Mutating an antibody Fv against an NtrC family response regulator

A lone tryptophan, just past two cysteines at the end of a helix, marked one edge of the site. The target was a DNA-binding NtrC family response regulator from Hyphomicrobiales, possibly just one domain of it. All structures and binding effects here were computed estimates, and none was measured.

Target: MAPFRVLILEDDAILALDLATIVCCWTDADVTSCRSVAQARRALSGGFDFALLDVDVQDGKSYEFARSLKDRSLPFAFVSGSDADDAPDELRDAAFISKPYDQRAIERLVAANAGARRHP

Starting Fv: VH: EVQLLESGPELVRLGASVKVSCKASGYTFTRYLMYWVKQSHGKSLEWIGYIIPNNGAKSYNQKFKGKATLTVDKSSSTAFMHLNSLTSEDSAVYYCARFRVSGGGGGPDAYWGQGTSVTVSS VL: DIVMTQAAPSVPVTPGESVSISCRSSKSDGSSKGSNNVYWFLQRPGQSPQLLIYRASNRYSGVPDRFSGSGSGTAFTLRISKVEAEDVGVYYCMQIGVYSFTFGGGTKLDVK

The two are predicted to dock like this:
């Protein structure tokens, strides 16, 4: 079976590496890490099953990128220090994990989405 | 108790290759990245790269691409670093390390092997 | 590439005195939130490095509170108050980037 593939958008090096470690080693998913929205848009052609998005990254907010994921029916969650209530209305039902995050919360979120892929 | 046990000292000829091993115990090998670090005599530490044991994915310091190859054997919980085309500048102590950065609410972990001395002779 | 500079290769100190060790990066890691991605290690003679400080200012588990870290951006400091004989060794700073890890050249603490 093809591995579950996760895109991570995070420009803080420690957080990016920590999230990648959790996803790769505790949920057995493949990870691609991006530091900017521009980089994440280019990476999308590689195909993904899920995305973890910080709201504020080096080239702006990720809300427009998240809309494009929603239009593609690609599941995603925000992992951010920003207030969840600041999201545009159409994104407010997206999963949101506040920083500082708990490892088990990230694990469960990824595992739940990997399970949904198996049982459409 | 977490332990990283590296292979013994190596004396190798110029132009040859060497493979250093790092046997992990006391934890689930596939849950943590394995890092490799070089320390030349009288010089600072240099990151070589890391490997993700559960899928074999690797990331290298650009300086060491083509020089070092990282692999793992999950069944023996052992990480390997292969150095090719050895020169005198490759003479160093090489460490494996289980280093976990922490971005969440918890702190990191840092565990190091005892170091493997590699001496390249002409 | 980021270069981490520890300007002092050696610092002599008498037990009971306090000392500061400086570390500078040539540039930040480019994070939108600024970077405190600096770690401090101690390598005692004949030993592997050990972690002292992570994320610029947080003491690692078991590290005595006489060790403290500070700084942000490109300038970082490790402070050791009331130095003890066991504090001898080489102190390294390291900046963590997603694609690179860079160590400083080290500062030897020469306890007399």
């Amino acid at each position: 079976m093809a591995p579950f593939r996760v895109l991570i958008l995070e420009d803080d090096a420690i957080l990016a590496l920590d999230l990648a470690t959790i996803v790769c080693c505790w949920t057995d998913a493949d990870v691609t890490s991006c530091r900017s929205v521009a980089q994440a848009r280019r990476a999308l052609s590689g195909g993904f099953d899920f995305a973890l998005l910080d709201v504020d990254v080096q080239d702006g907010k990720s809300y427009e990128f998240a809309r494009s994921l929603k239009d593609r029916s690609l599941p995603f969650a925000f992992v951010s220090g920003s207030d969840a209530d600041d999201a545009p209305d159409e994104l407010r039902d997206a999963a949101f994990i506040s920083k500082p995050y708990d490892q088990r919360a990230i694990e469960r979120l990824v595992a739940a989405n990997a399970g949904a892929r198996r049982h459409p | 108790e977490v332990q990283l046990l590296e292979s013994g000292p190596e004396l190798v000829r110029l132009g040859a290759s060497v493979k250093v091993s790092c046997k992990a115990s006391g934890y689930t090998f596939t849950r943590y990245l394995m890092y490799w670090v070089k320390q030349s005599h009288g010089k600072s530490l240099e990151w070589i790269g890391y490997i993700i044991p559960n899928n074999g994915a690797k990331s290298y310091n650009q300086k060491f691409k083509g020089k070092a190859t990282l692999t793992v054997d999950k069944s023996s919980s052992t990480a390997f670093m292969h150095l090719n085309s050895l020169t005198s500048e490759d003479s160093a102590v090489y460490y494996c390390a289980r280093f976990r950065v922490s971005g969440g609410g918890g702190g990191p972990d840092a565990y190091w092997g005892q170091g493997t001395s590699v001496t390249v002779s002409s | 590439d980021i270069v981490m500079t520890q300007a002092a290769p050696s610092v002599p100190v008498t037990p009971g005195e306090s000392v500061s060790i400086s570390c500078r990066s040539s540039k930040s890691d480019g994070s939108s939130k600024g970077s405190n991605n600096v770690y401090w290690f101690l390598q005692r003679p004949g030993q592997s490095p050990q972690l002292l400080i992570y994320r610029a200012s947080n003491r690692y588990s078991g590290v005595p509170d006489r060790f403290s870290g500070s700084g942000s951006g490109t300038a970082f400091t490790l402070r050791i108050s009331k130095v003890e004989a066991e504090d001898v060794g080489v102190y390294y700073c390291m900046q963590i980037g997603v694609y690179s890890f860079t160590f400083g050249g080290g500062t030897k603490l020469d306890v007399k």

Numbering is sequential along each chain. Binder residues carry VH or VL, and unprefixed residues are the target's. Initially, VH covered the helix from Leu17 to Trp26, while VL met Ile14 and the acidic patch around Asp11 and Asp54.

The first variant combined VH N54K and VL N37T. VH Asn54 had hydrogen-bonded to Asp28 and the Cys24 backbone, and VL Asn37 had rested on Ile14. Engineered into the starting Fv, the mutations roughly preserved predicted binding. The lysine formed a salt bridge with Asp28 and bonded to the Thr27 backbone, while the threonine stayed on Ile14. This looked like an even trade, and the parent sequence was unchanged.

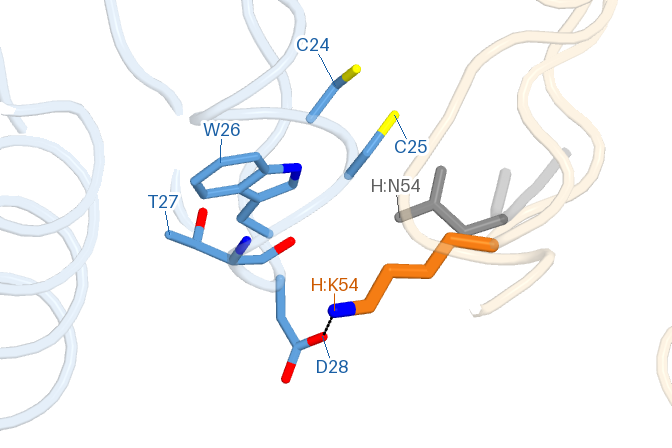
VH N54K near Cys24 to Asp28, with the old side chain gray, the new one orange and target residues blue. These views use one predicted model apiece and draw its polar contacts as dashes; only those that persist from model to model count as bonds in the text.

VH F99R and A110D replaced CDR-H3 residues that had no steady target contact. What happened to predicted binding was that it went up, and this became the parent sequence. Neither new residue held the target steadily either, but VH Tyr50 gained Leu17 and VH Ile52 gained Thr21, while some Trp26 contacts disappeared. The charges may have acted indirectly by reshaping the loop.

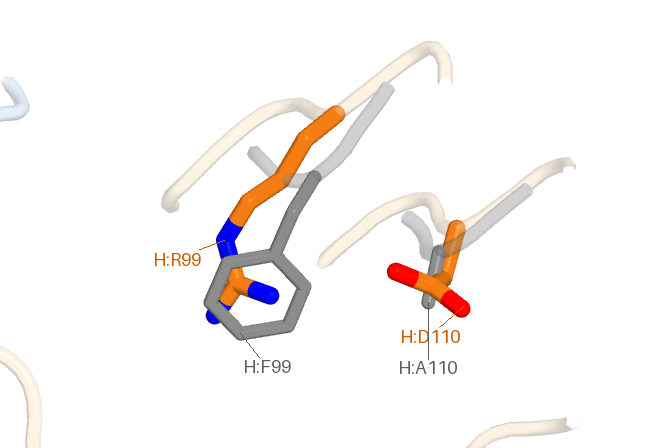
VH F99R and A110D, with no target residue close enough to draw.

Next came VH V101P and VL G97D. The valine had packed against Ile14 and Leu17, and the glycine had grazed Ala13. Following these mutations, modelled binding was enhanced, and both were carried forward. The proline lay against Thr21, Ile22 and Gln103, the aspartate paired with Arg35, and VH Leu33 reached Leu17. A stiffer CDR-H3 or the added charge pair could have been responsible.

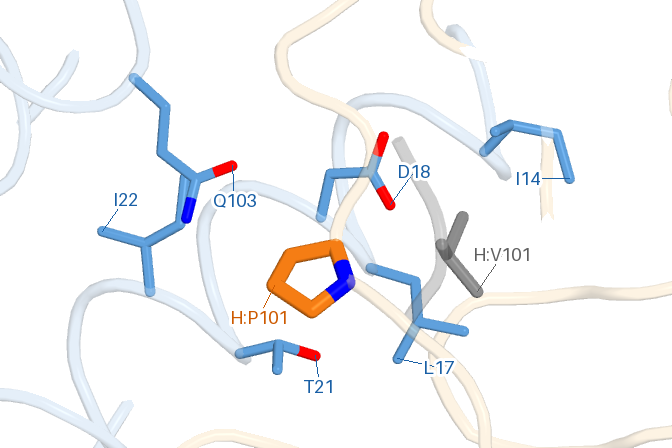
VH V101P among Ile14, Leu17, Thr21, Ile22 and Gln103.

VH N55H was paired with VH G104L. The asparagine had hydrogen-bonded to the backbone of Cys24, Thr27 and Ala29, while the glycine had brushed Leu15, Asp18 and Tyr101. Adding them to the binder was predicted to make binding much weaker. Histidine kept only the Ala29 bond, and leucine reached Lys99 and Pro100. The ring probably fitted the helix end less well than an amide, and the loop may have needed its glycine.

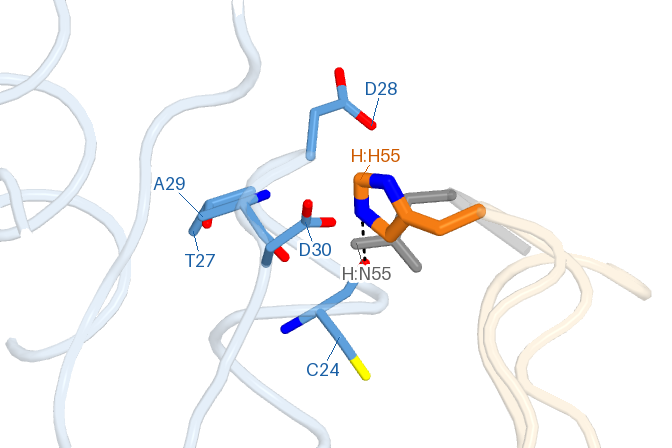
VH N55H beside Cys24 and Thr27 to Asp30.

VH G103L changed a glycine lying loosely by Asp18, Tyr101 and Gln103. VL S32T changed a serine that bonded to Asp11 and the Asp56 backbone and touched Val57. Engineered into the parent sequence, the pair loosened computed binding. Leucine packed on Gln103, and threonine kept Asp11 and Val57 but lost Asp56. Either extra bulk in CDR-H3 or a methyl group crowding the acidic patch might have been the cost.

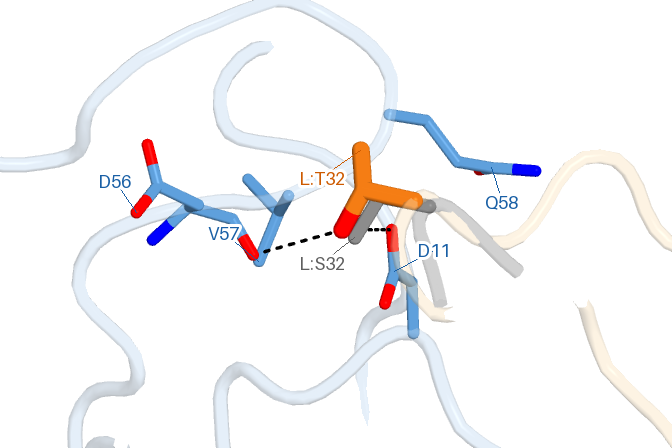
VL S32T near Asp11, Asp56, Val57 and Gln58.

VH Y50R, at a tyrosine lying on Leu17, was tested with VH G104L, at the glycine near Leu15. Predicted binding went down sharply. Arginine still touched Leu17, and leucine met Leu15, Lys99 and Pro100, but VH Ala57 left Cys24. Charge beside a hydrophobic residue was plausibly unfavorable. G104L had now featured in two large declines, though never alone.

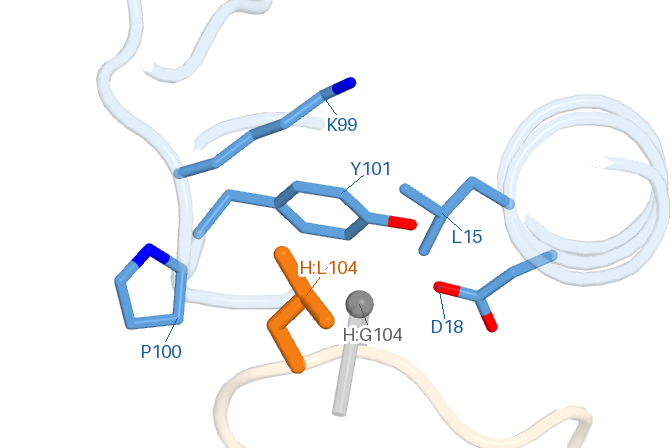
VH G104L near Leu15, Asp18, Lys99, Pro100 and Tyr101.

VH R31L and VL F101I replaced an arginine on Trp26 and a phenylalanine on Leu17. Following the changes, modelled binding was greatly reduced. Leucine remained on Trp26, but isoleucine lost Leu17, and VL Val98 slipped off Ala16 and Ser33. Isoleucine probably lacked the ring's reach, and leucine could not offer tryptophan the cation–π attraction available to arginine.

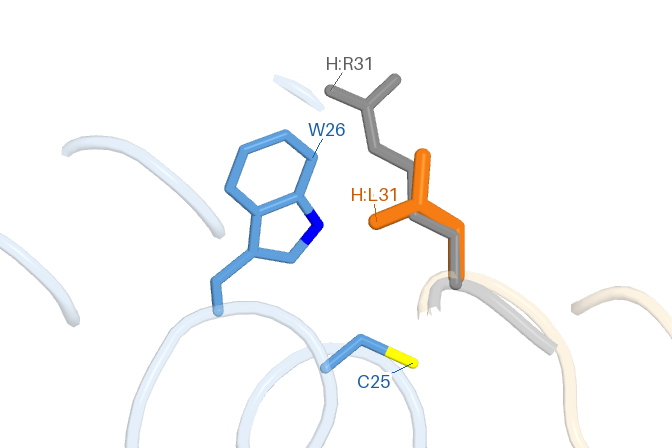
VH R31L beside Cys25 and Trp26.

VH Y50Q and VL F101Y altered both aromatic residues resting on Leu17. Adding them was expected to make binding weaker. Each replacement only skimmed Leu17, and VH Leu33 lost it too. Polar groups apparently disturbed this hydrophobic cluster, although the tyrosine's added hydroxyl could not be blamed separately.

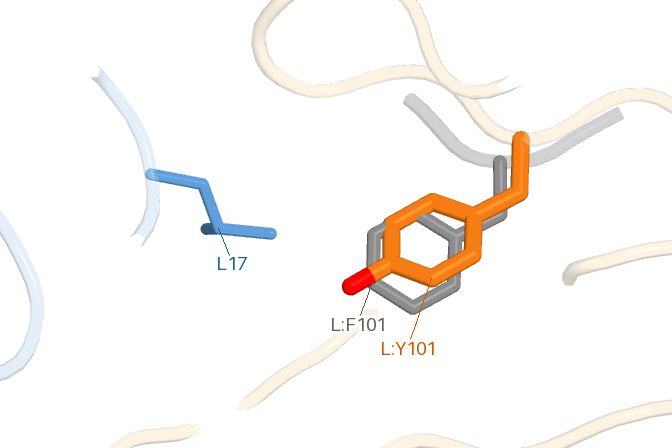
VL F101Y next to Leu17.

VH N54G was combined with VL S31H. The asparagine had bonded to the backbone of Cys24, Cys25 and Thr27, and the serine had touched Asp11. Engineered into the parent sequence, they loosened predicted binding considerably. Histidine contacted Asp11 and Asp12, but glycine scarcely reached Cys24, and VH Arg31 left Trp26. Lysine, part of the earlier neutral variant, could still donate a hydrogen bond to the helix end, whereas glycine had no side chain to do so.

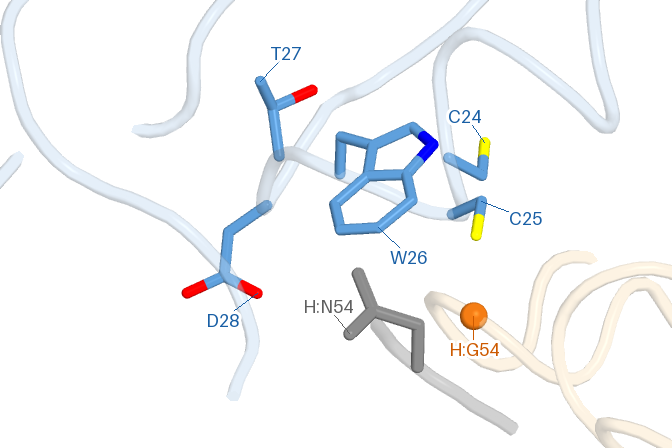
VH N54G near Cys24 to Asp28.

The next mutations were VH R99K and VL D97N. In the parent sequence, the arginine now touched Leu17 and formed a salt bridge with Asp18, and the aspartate paired with Arg35. Computed binding stayed about where it was, so neither was adopted. Lysine made no steady contact, and asparagine only grazed Ala13 and Leu17. The salt bridges therefore seemed dispensable, perhaps because water competes well for such charges.

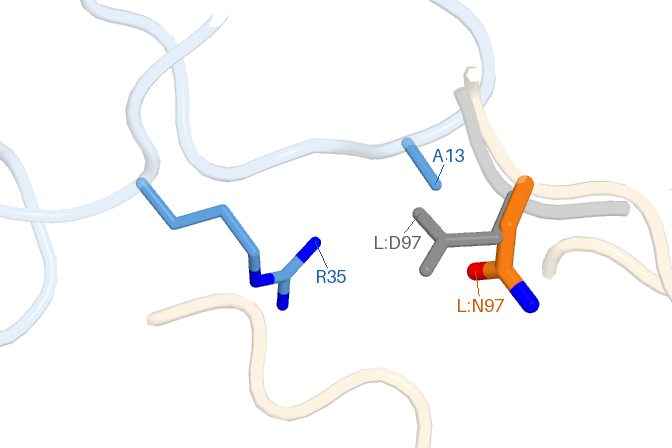
VL D97N near Ala13 and Arg35.

VH L33P replaced a leucine on Leu17, while VH R99F restored phenylalanine in place of the arginine by Leu17 and Asp18. Following these mutations, predicted binding was reduced. Proline touched Thr21 instead, and phenylalanine had no lasting contact. Since lysine had been tolerated without contacts, the likelier costs were the missing leucine or the loss of positive charge within CDR-H3.

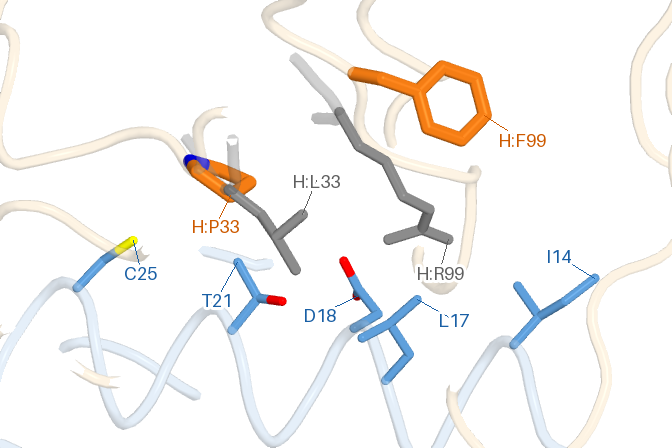
VH L33P and R99F near Leu17, Asp18, Thr21 and Cys25.

VH Y50V and VL S32D changed the tyrosine on Leu17 and the serine bonded to Asp11 and Asp56. Adding them was predicted to make binding far weaker. No reliable pose emerged, so new contacts could not be read. On chemical grounds, aspartate would be repelled by the acidic patch, and valine might fall short of Leu17.

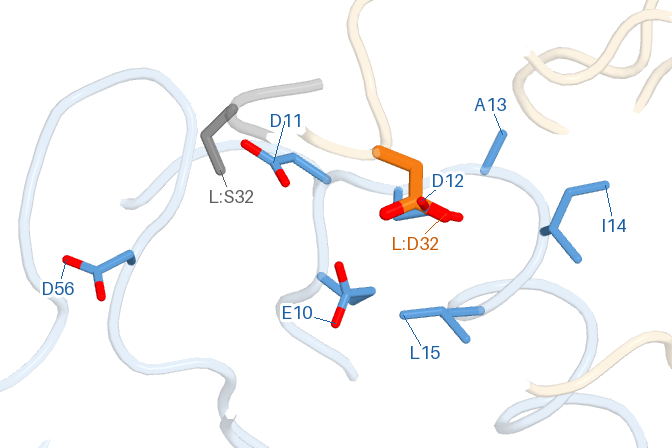
VL S32D, laid onto the earlier design's pose, near Glu10 to Leu15 and Asp56.

VH R31I replaced the arginine on Trp26, and VL Y99N replaced a tyrosine that packed on Ser33 and bonded to its backbone. Engineered into the parent sequence, the pair loosened modelled binding markedly. Isoleucine touched Cys25 and Trp26, but the new asparagine had no steady contact, and VH Asn55 lost its bonds to Cys24 and Thr27. Asparagine was probably too short, and again an aliphatic contact with Trp26 did not appear sufficient.

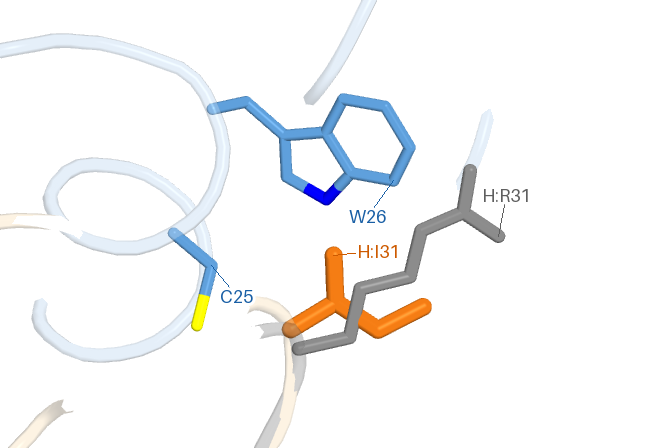
VH R31I beside Cys25 and Trp26.

VH I52Y and VH P101L altered an isoleucine on Thr21 and Cys24 and the proline on Thr21, Ile22 and Gln103. Predicted binding went down steeply. Tyrosine lay on Cys24 and Cys25, and leucine on Leu17, so both had left Thr21. VH Arg100 gained Asp18 and Gln103, but VH Asn54 and VH Asn55 lost backbone bonds. The larger side chains may have pushed the loops out of register with the helix.

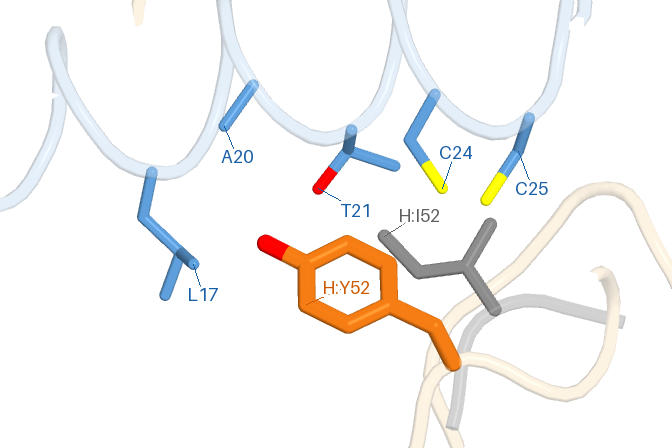
VH I52Y near Leu17, Ala20, Thr21, Cys24 and Cys25.

VH G103S changed the glycine near Asp18, Tyr101 and Gln103, and VL Y39F changed a tyrosine on Ile14. Following these mutations, computed binding was enhanced, and both were kept. Serine packed on Tyr101 and phenylalanine stayed on Ile14, although VL Asp97 lost its bridge to Arg35. Serine may have fitted where leucine was too large, or removing the hydroxyl may have suited the nonpolar Ile14.

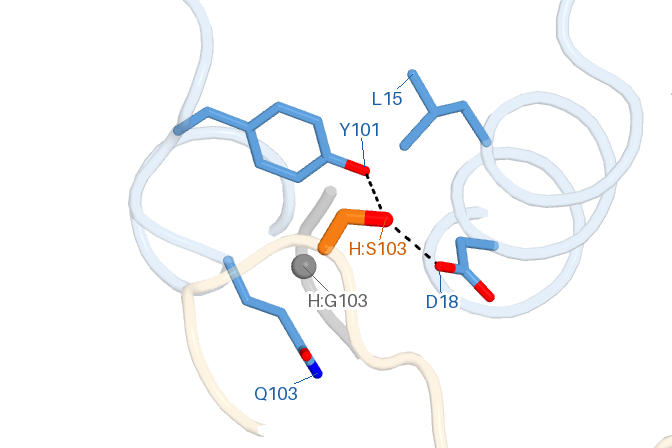
VH G103S near Leu15, Asp18, Tyr101 and Gln103.

That variant was the best overall, with a confidently modelled interface and predicted binding far above the start. It carried VH F99R, V101P, G103S and A110D, plus VL Y39F and G97D.

Final Fv: VH: EVQLLESGPELVRLGASVKVSCKASGYTFTRYLMYWVKQSHGKSLEWIGYIIPNNGAKSYNQKFKGKATLTVDKSSSTAFMHLNSLTSEDSAVYYCARRRPSSGGGGPDDYWGQGTSVTVSS VL: DIVMTQAAPSVPVTPGESVSISCRSSKSDGSSKGSNNVFWFLQRPGQSPQLLIYRASNRYSGVPDRFSGSGSGTAFTLRISKVEAEDVGVYYCMQIDVYSFTFGGGTKLDVK

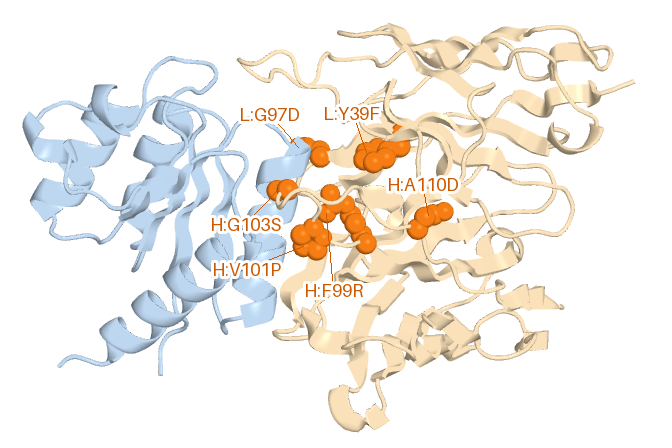
The final complex, with the target pale blue, the binder pale orange and side chains differing from the start as orange spheres.

Mutations always came in pairs, so preferences at single positions remained inferences. The predictions favored hydrophobic cover for the helix: VH Leu33, VH Tyr50 and VL Phe101 on Leu17, VL Phe39 on Ile14, and compact VH Ile52 and VH Pro101 on Thr21. At the helix end, they favored hydrogen-bond donors at VH 54 and 55, with VH Arg31 on Trp26. The acidic patch suited a small hydroxyl at VL 32 beside the untested VL Lys33, and Ser33 suited the long reach of VL Tyr99.

They disfavored leucine at VH 103 or 104, extra bulk over Thr21, polar or shorter replacements around Leu17, and negative charge facing Asp11. Salt bridges to Asp18 and Arg35 appeared to matter less than close packing and hydrogen bonds to the target's backbone.